User: A tyrosine on a target loop lies against several residues of my nanobody. The target is a bacterial response regulator with CheY-like receiver and winged-helix DNA-binding domains.

Target: MTYTIALVEDDEALRNNYAQALIRDGYQVNSYDSRAEASSAFASKLPDLAILDVMLHDEMEGGFELCRELRNLSPTLPIIFLTARNSDLDRVSGLRLGAWDYLTKDTTTLDFLPVRISALFKMLEAIAGTATRRDETVVVHGSLRIEEERKQIYWKDKQISLTLTEFWILTALVRRPGHVKSHDQLMAAANVVVTNNAIAAHVRRIREKFRETDPEFDAISAEYGMGYRWIER

Starting nanobody: EVQLVESGGGLVQPGGSLTLSCAASGFTFDDYDMAWYRQAPGKKRELVAGIEILDDTDYMDSVKGRFTISRDNAKNSVYLQMNSLRAEDTAVYYCAAGLDLANSAYDYWGQGTLVTVSS

In silico complex, binder last:
Amino acid sequence: MTYTIALVEDDEALRNNYAQALIRDGYQVNSYDSRAEASSAFASKLPDLAILDVMLHDEMEGGFELCRELRNLSPTLPIIFLTARNSDLDRVSGLRLGAWDYLTKDTTTLDFLPVRISALFKMLEAIAGTATRRDETVVVHGSLRIEEERKQIYWKDKQISLTLTEFWILTALVRRPGHVKSHDQLMAAANVVVTNNAIAAHVRRIREKFRETDPEFDAISAEYGMGYRWIER
Amino acid sequence: EVQLVESGGGLVQPGGSLTLSCAASGFTFDDYDMAWYRQAPGKKRELVAGIEILDDTDYMDSVKGRFTISRDNAKNSVYLQMNSLRAEDTAVYYCAAGLDLANSAYDYWGQGTLVTVSS
């Protein structure tokens, strides 16, 4: 099984370097130098993972727009930003659009990117394997139902499509309802490696997804200065 | 240049009401959580109320039911409606903006507006 990675980067040298590193690790890589080129390809067929630069030629937010387009096509597709734009607001903006991760372009990121992607695909394979198993652990917290092995979430019997990161944050909160989880505790549970604002961006995405089904959803409470907790009801 | 400018402070009788306003400029207001802090003379600055970008709110215990925080993204403004004011509410009130209230992550602070509750 060969995973297909879409790489959208307007700098030819960087695009070639990233693509060769991923090809060497056994991935099929489809490279694009512009938002228009990538957008056209995504309309025909989605990749298994997308790596987006934010700035694409003269489009200062071309990668953010691509992320929006991809999320309209798939609420769970792995999307990683890889970009020189590294302000706290830029990171939060990308994660709020539904990206799994936001990475800056530097030598360290280039070195570990293939390993990180490999770990992500191994987790996705594990979930797909457990989705076909007969033994399923089901946990219920009021209107919330969790199928732990399948990583599936239901709110008032309607399925909520969470990314893996969102699932891990949610389950960390509901493990001990009413108990405040700090950002560090949630980052550890979710295996999140981005800045201190990543948890807030993911919590916002979780709230938005639940509120698409239940506009009155308020079970995730921020304890200002302390973290988040799950409040039953 | 980023600015948070508070207004609406003043002298008020116990049991009275005031509305504080904070006008924001120089940043994308819709992307920020907003909070009100207060500091009485000789005391530490304390969180009064916060409102997140999806309009979720929280309040310190002593003001719940008396104070209401709201935001108007079209006007780049956050408000604090203060009812049933008490002498202990006397303080300088500060507007703050941040990306994550749950982690006390504030990027910008206002200069403050004085509220005095006295007979």
């Amino acid at each position: 099984m060969t995973y297909t990675i879409a790489l959208v980067e307007d700098d030819e040298a960087l695009r070639n370097n990233y693509a060769q590193a991923l090809i060497r690790d056994g991935y099929q890589v489809n490279s694009y130098d512009s938002r228009a080129e990538a957008s056209s390809a995504f309309a025909s067929k989605l990749p298994d993972l997308a790596i987006l630069d934010v700035m694409l030629h003269d489009e200062m937010e071309g990668g953010f727009e691509l992320c929006r387009e991809l999320r309209n096509l798939s609420p769970t597709l792995p999307i990683i930003f890889l970009t020189a734009r590294n302000s706290d607001l830029d990171r939060v903006s990308g994660l709020r659009l539904g990206a799994w991760d936001y990475l800056t372009k530097d030598t360290t990121t280039l070195d570990f990117l293939p390993v990180r992607i490999s770990a992500l695909f191994k987790m996705l394979e594990a979930i797909a394997g457990t989705a076909t198993r007969r033994d399923e652990t089901v946990v219920v917290h009021g209107s919330l139902r969790i199928e732990e092995e399948r990583k599936q979430i239901y709110w008032k019997d309607k399925q909520i499509s969470l990314t893996l990161t969102e699932f891990w944050i949610l389950t960390a909160l509901v493990r001990r309802p009413g108990h405040v989880k700090s950002h560090d505790q949630l980052m550890a549970a979710a295996n999140v490696v981005v800045t201190n604002n990543a948890i807030a961006a993911h919590v916002r995405r979780i709230r938005e997804k639940f509120r698409e089904t239940d506009p009155e959803f308020d079970a995730i409470s921020a304890e200002y200065g302390m973290g988040y907790r799950w409040i039953e009801r | 240049e980023v600015q948070l400018v508070e207004s609406g402070g003043g002298l008020v009788q116990p049991g009275g009401s005031l509305t504080l306003s904070c006008a924001a400029s120089g940043f994308t207001f819709d992307d920020y959580d907003m909070a009100w802090y207060r500091q009485a003379p000789g005391k530490k600055r304390e969180l009064v109320a916060g409102i997140e970008i999806l309009d979720d709110t929280d309040y310190m215990d002593s003001v719940k039911g008396r104070f209401t925080i709201s935001r108007d993204n079209a006007k780049n403004s956050v408000y604090l409606q203060m009812n049933s004011l008490r002498a202990e509410d006397t303080a300088v009130y500060y507007c703050a903006a941040g990306l994550d209230l749950a982690n006390s992550a504030y990027d910008y602070w206002g200069q403050g507006t004085l509220v005095t509750v006295s007979s």

Expert: That is target Tyr224, numbering each chain sequentially rather than by an antibody scheme. Every structure and effect here is computed, not measured. Each mutant carries swaps in the template, meaning the best nanobody so far.

User: p.Ile51Leu + p.Thr57Trp would impair recognition of the target. True?

Expert: True, predicted recognition is greatly impaired. Both original CDR2 residues only graze target Tyr224, and the mutant cannot be placed reliably. Such light contacts do not explain the loss.

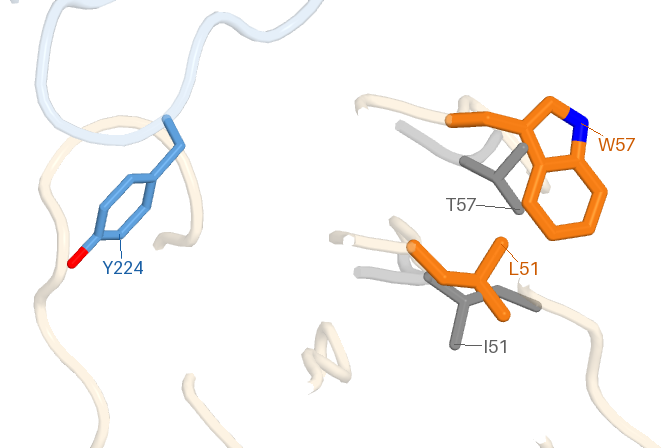
p.Ile51Leu + p.Thr57Trp near target Tyr224, with old side chains gray, new ones orange and target residues blue. Dashes in these pictures mark polar contacts in a single prediction; some don't hold up in repeat predictions, and the text doesn't count them.

User: Does p.Asp31Leu reduce affinity?

Expert: Yes, predicted affinity decreases. In CDR1, Asp31 rests on target Leu89 and shares a backbone hydrogen bond with target Arg96. Leucine leaves the binding mode uncertain, perhaps because an acid better suits the nearby arginine.

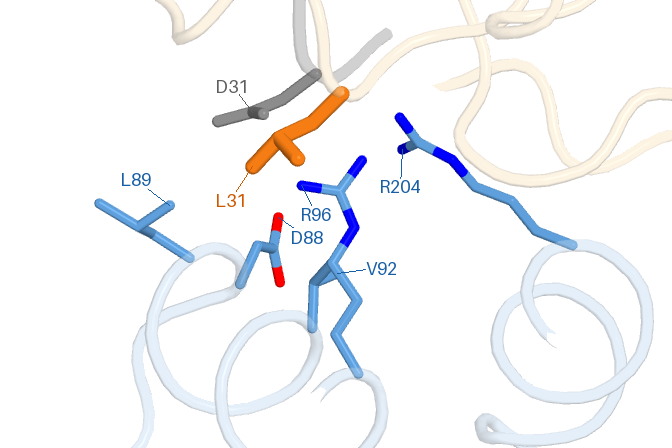
p.Asp31Leu beside target Leu89, Val92 and Arg96.

User: Determine whether binding rises after p.Leu101Ile.

Expert: No, modelled binding stays about flat. Either CDR3 residue lies against target Tyr224 and hydrogen-bonds to target Gly225 through the main chain, so the two hydrophobic isomers appear interchangeable.

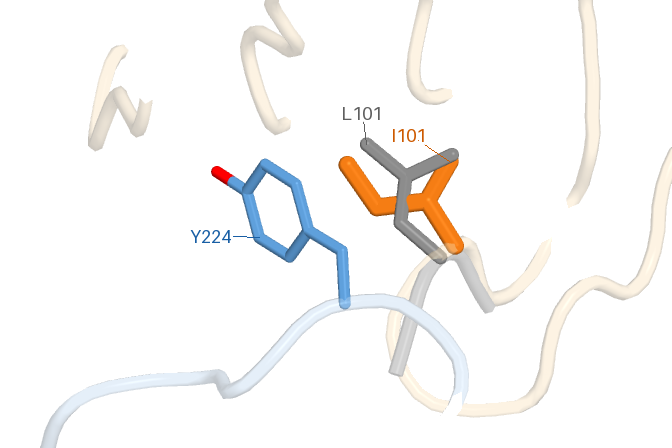
p.Leu101Ile beside target Tyr224.

User: Say we introduce p.Ile53Val + p.Ala102Val + p.Ala105Leu. Gain, loss or no real change?

Expert: No real change is predicted. In CDR2, the shorter Val53 keeps target Arg204 but loses Arg96. In CDR3, Val102 still meets target Gly227 and Tyr228 and keeps its backbone bond to Gly225, losing those to Met226 and Gly227. Binder Leu105 skims target Asn196 and Asn197. None is retained.

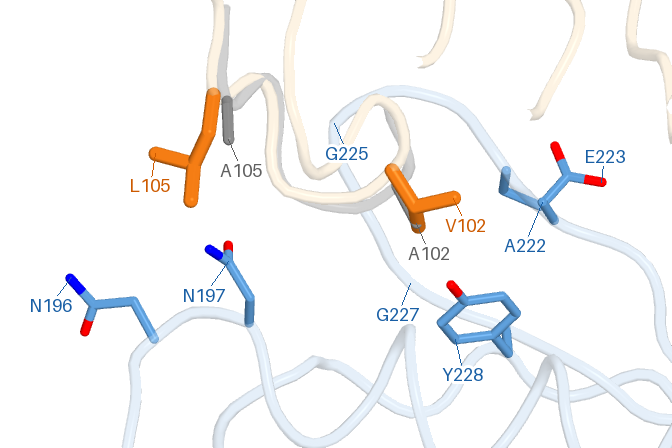
p.Ala102Val + p.Ala105Leu near target Asn197, Gly225 and Tyr228.

User: p.Asp100Glu + p.Asn103Asp would impair recognition. True?

Expert: True, and severely, in the prediction. Both original CDR3 residues touch target His183, with Asp100 hydrogen-bonding to it and also meeting target Ala200. No dependable complex emerges. Extra length at 100 or extra charge at 103 could be responsible.

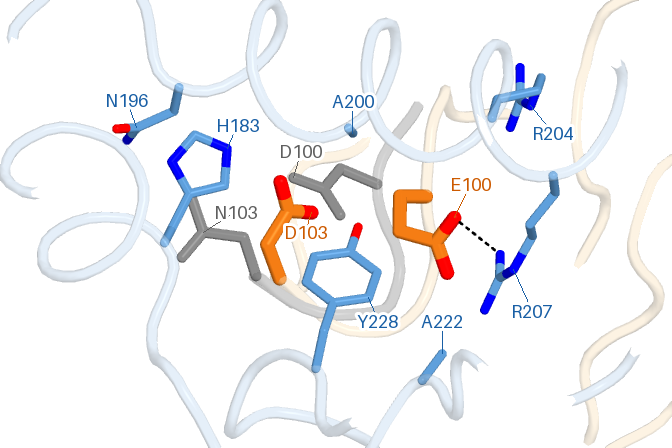
p.Asp100Glu + p.Asn103Asp around target His183 and Ala200.

User: Does p.Asp58Gly reduce affinity?

Expert: No, predicted affinity increases, and this becomes the template. Asp58 in CDR2 leans on target Tyr224 but puts its negative charge near target Glu223. Glycine keeps the backbone hydrogen bond to Tyr224, and relief from repulsion probably outweighs the lost packing.

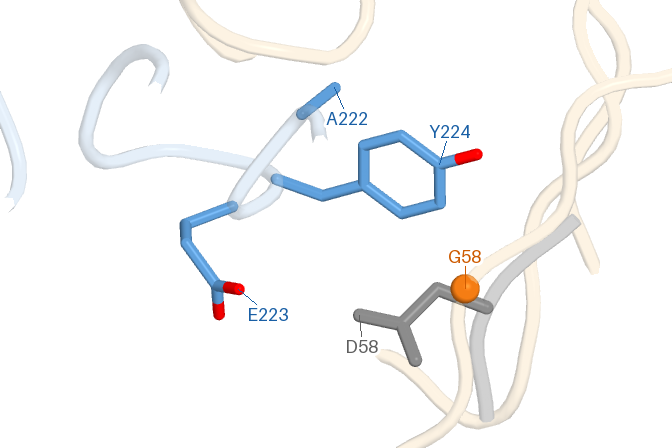
p.Asp58Gly beside target Glu223 and Tyr224.

User: Determine whether binding rises after p.Tyr32Val + p.Ala105Leu.

Expert: No, computed binding falls sharply, with no trustworthy placement. Binder Tyr32 only brushes target Leu89, as binder Ala105 does target Asn197. Leu105 is tolerated in an earlier combination, so the tyrosine may support CDR1's shape, though nothing isolates it.

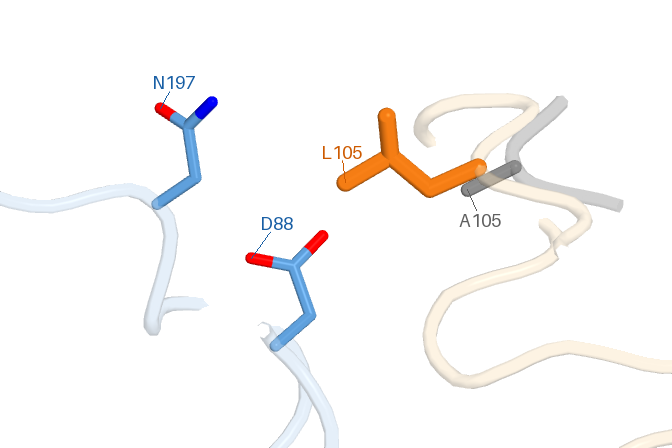
p.Ala105Leu near target Asp88 and Asn197.

User: Suppose we make p.Ile53Val + p.Ala102Val + p.Ser104Leu. Gain, loss or no real change?

Expert: A predicted gain, and all three enter the template. Where binder Ser104 hardly reaches target Gly225, leucine settles against both it and Tyr224. Binder Val102 adds packing with target His183, Ala222 and Tyr224 while giving up some backbone bonds, and binder Val53 loosens from target Arg96 and Arg204. Fuller hydrophobic coverage by CDR3 plausibly helps, but no single swap earns the credit.

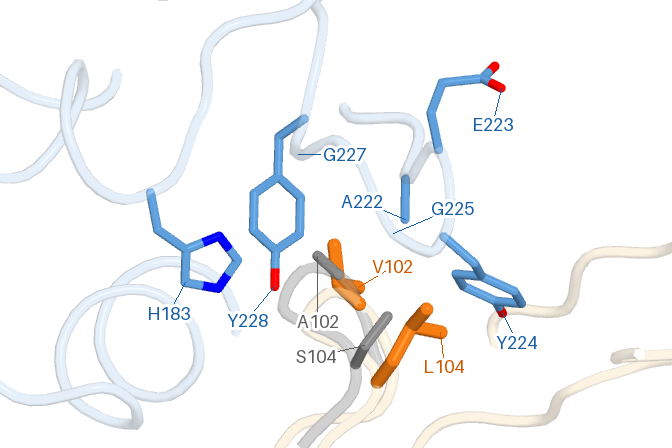
p.Ala102Val + p.Ser104Leu among target His183, Tyr224, Gly225 and Tyr228.

User: p.Asp55Gly + p.Ala105Asn would impair recognition. True?

Expert: Not true; modelled recognition holds steady. Binder position 55 has no lasting target contact either way. Asn105 gains a hydrogen bond to target Asn197, while binder Asp107 comes near the like-charged target Asp88. The template stays.

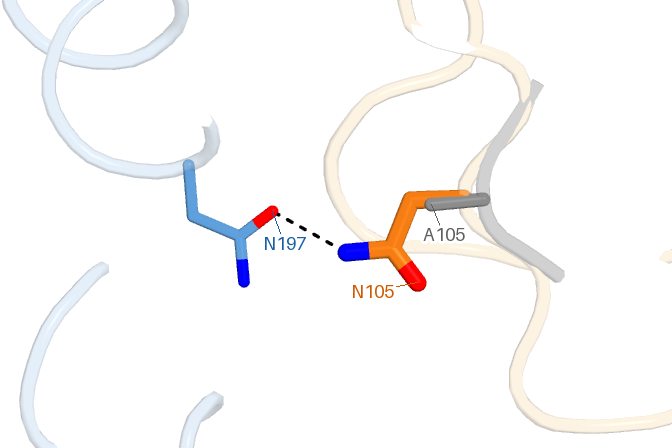
p.Ala105Asn beside target Asn197.

User: Does p.Ala105Asn alone reduce affinity?

Expert: No, predicted affinity seems steady. The bond to target Asn197 forms again where alanine has no stable contact, but may merely replace bonds to water.

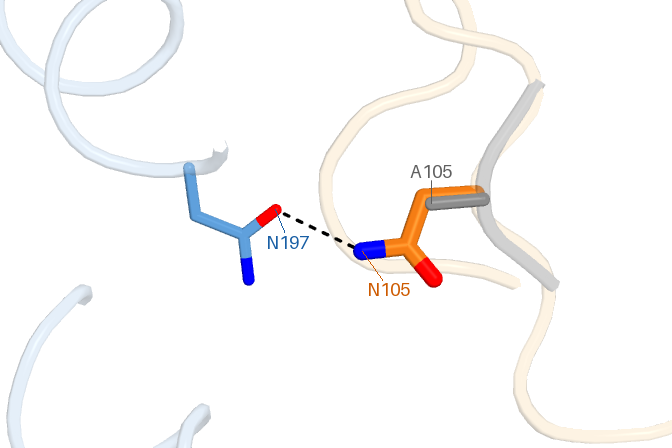
p.Ala105Asn with target Asn197.

User: Determine whether binding rises after p.Gly58Met.

Expert: No, it is predicted to fall. Methionine lies against target Tyr224, but binder positions 50 and 58 lose their backbone hydrogen bonds to that residue. Even uncharged bulk may disturb the close fit here.

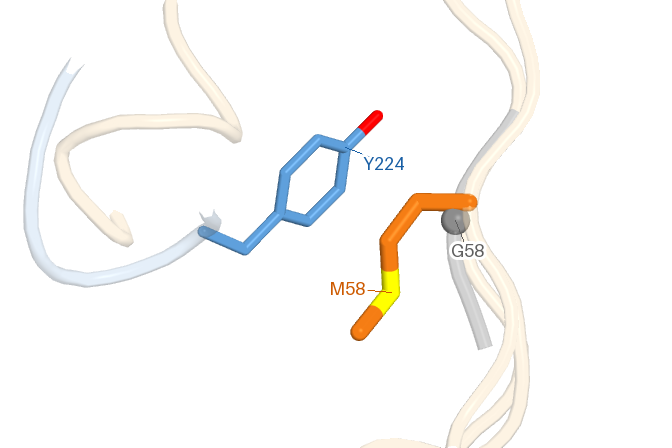
p.Gly58Met beside target Tyr224.

User: Say we introduce p.Thr57Ser + p.Val102Leu + p.Asn103Asp. Gain, loss or no real change?

Expert: A large predicted loss, leaving the complex unsettled. Binder Thr57 is peripheral, whereas Val102 nestles among target His183, Ala222 and Tyr228, and binder Asn103 adjoins that histidine. Leucine may overfill the space. Asp103 is also suspect, appearing in another badly weakened mutant.

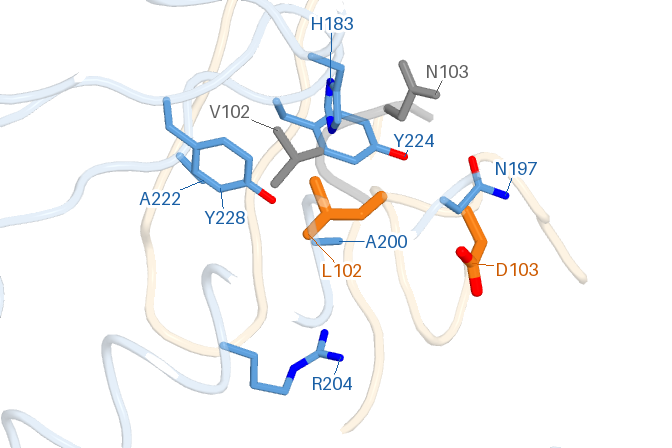
p.Val102Leu + p.Asn103Asp among target His183, Ala222 and Tyr228.

User: p.Asp31Leu + p.Glu52Met + p.Tyr106Leu would impair recognition. True?

Expert: True, computed recognition suffers heavily, with no credible arrangement. Glu52 in CDR2 forms a salt bridge with target Arg207 and a hydrogen bond with target Tyr224, which methionine cannot reproduce. That may compound the cost of Leu31. Binder Tyr106 has no persistent target contact.

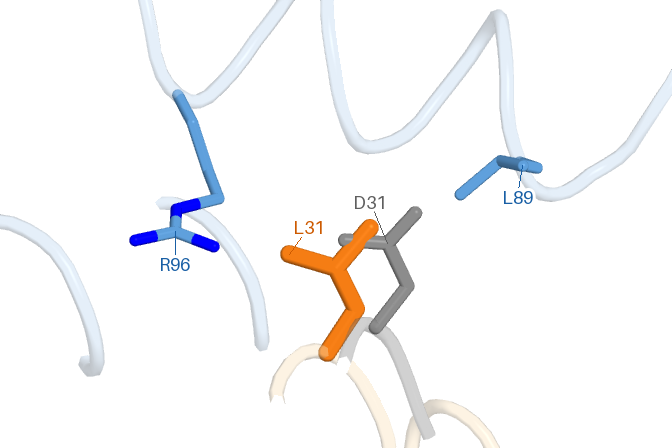
p.Asp31Leu near target Leu89 and Arg96.

User: Does p.Leu54Lys + p.Thr57Ile + p.Asp100Asn reduce affinity?

Expert: Yes, expected affinity drops steeply, and the mutant's position is unclear. Binder Leu54 lies along target Arg204 and Glu208, on an arginine-rich helix that might repel lysine. Asn100 removes the binder's charge beside target His183, and Ile57 alters a marginal contact. Their effects cannot be separated.

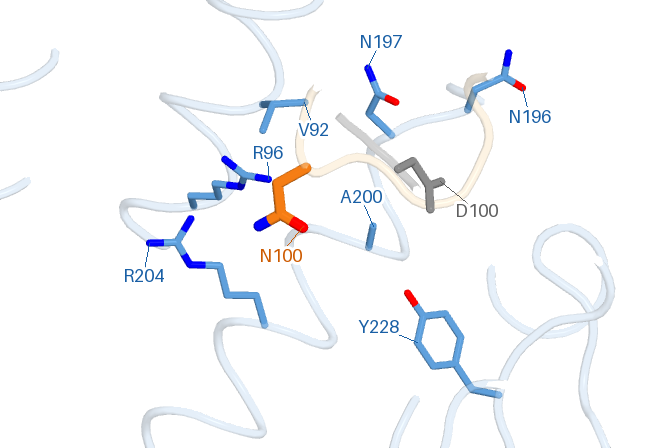
p.Asp100Asn, overlaid on the template's pose, near target Asn197, Ala200 and Tyr228.

User: Determine whether binding rises after p.Asn103Arg + p.Ala105Asn.

Expert: No, predicted binding stays roughly level. Binder Arg103 keeps contact with target His183 and adds hydrogen bonds to target Asn196 and Asn197, while Asn105 finds no steady partner. Polar bonds to this patch again seem to add little.

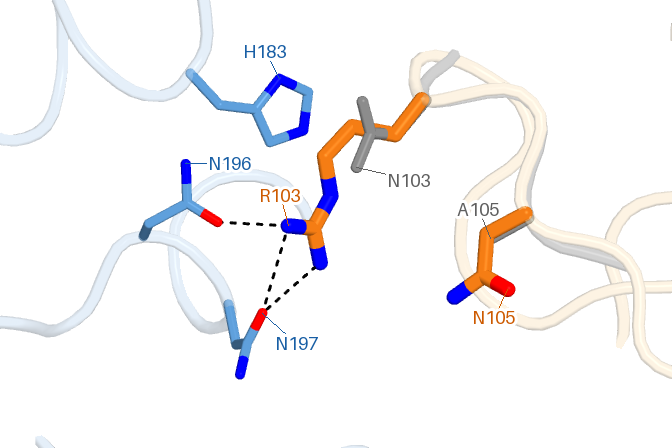
p.Asn103Arg + p.Ala105Asn near target His183, Asn196 and Asn197.

User: Suppose we make p.Asp100Thr. Gain, loss or no real change?

Expert: A large computed loss, with no convincing bound structure. This swap isolates binder Asp100. Neutral, branched threonine probably cannot match its carboxylate's hydrogen bond to target His183 or its fit against target Ala200.

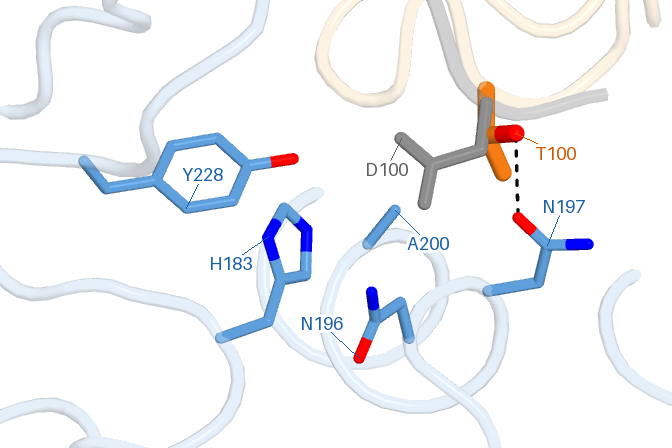
p.Asp100Thr beside target His183 and Ala200.

User: p.Ala105Asn + p.Tyr106Leu would impair recognition. True?

Expert: Not true; predicted recognition improves, and both CDR3 swaps join the template. Asn105 just grazes target Asp88, and neither residue at 106 holds a target contact, though binder Glu52 regains packing with target Tyr224. Since Asn105 alone is neutral, Leu106 appears to matter, by itself or in partnership. The contacts do not show how; it may reshape the loop.

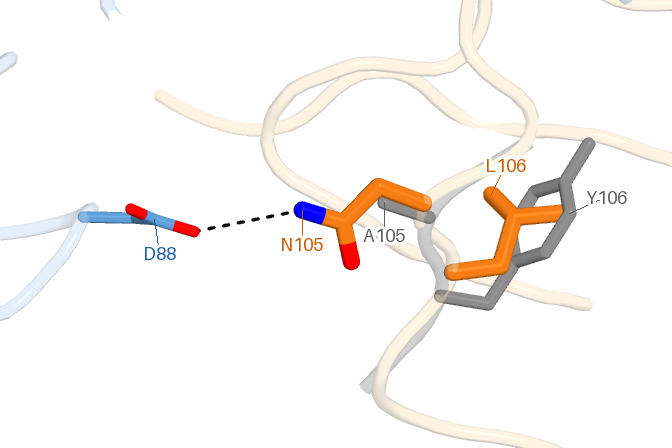
p.Ala105Asn + p.Tyr106Leu near target Asp88.

User: Which design is best overall?

Expert: That latest template, predicted to bind far better than the start. It carries p.Ile53Val + p.Asp58Gly + p.Ala102Val + p.Ser104Leu + p.Ala105Asn + p.Tyr106Leu.

Its sequence: EVQLVESGGGLVQPGGSLTLSCAASGFTFDDYDMAWYRQAPGKKRELVAGIEVLDDTGYMDSVKGRFTISRDNAKNSVYLQMNSLRAEDTAVYYCAAGLDLVNLNLDYWGQGTLVTVSS

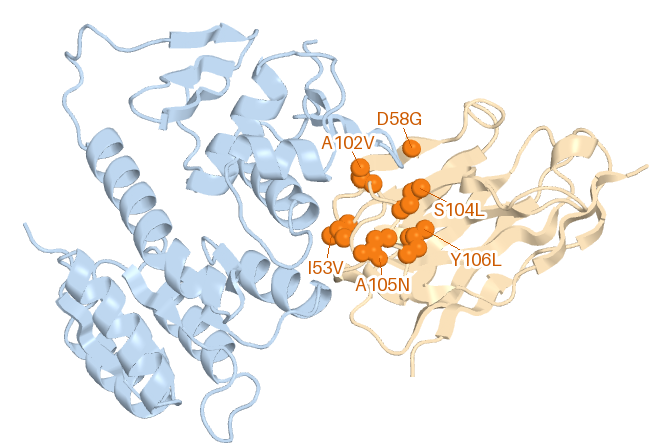
The whole final complex, with the target pale blue, the binder pale orange and side chains that differ from the start as orange spheres.

User: What does this target want from a binder?

Expert: The predictions favor hydrophobic side chains around target Tyr224, supplied by framework Leu47 and CDR3 Leu101, Val102 and Leu104, with isoleucine acceptable at 101. Binder Gly58 and Val102 hold the same target loop through backbone hydrogen bonds. Binder Leu54 covers the target's arginine-rich helix, and binder Leu99 meets target Asp88 and Leu89.

They also favor well-placed binder acids: Glu52 facing target Arg207, Asp56 facing Arg211 and, most clearly, Asp100 facing His183. They disfavor aspartate or methionine at binder position 58, leucine at 31 and threonine at 100. Aspartate at 103 and leucine at 102 warrant caution, though they appear only in combinations, and extra hydrogen bonds to target Asn196 or Asn197 bring no predicted benefit.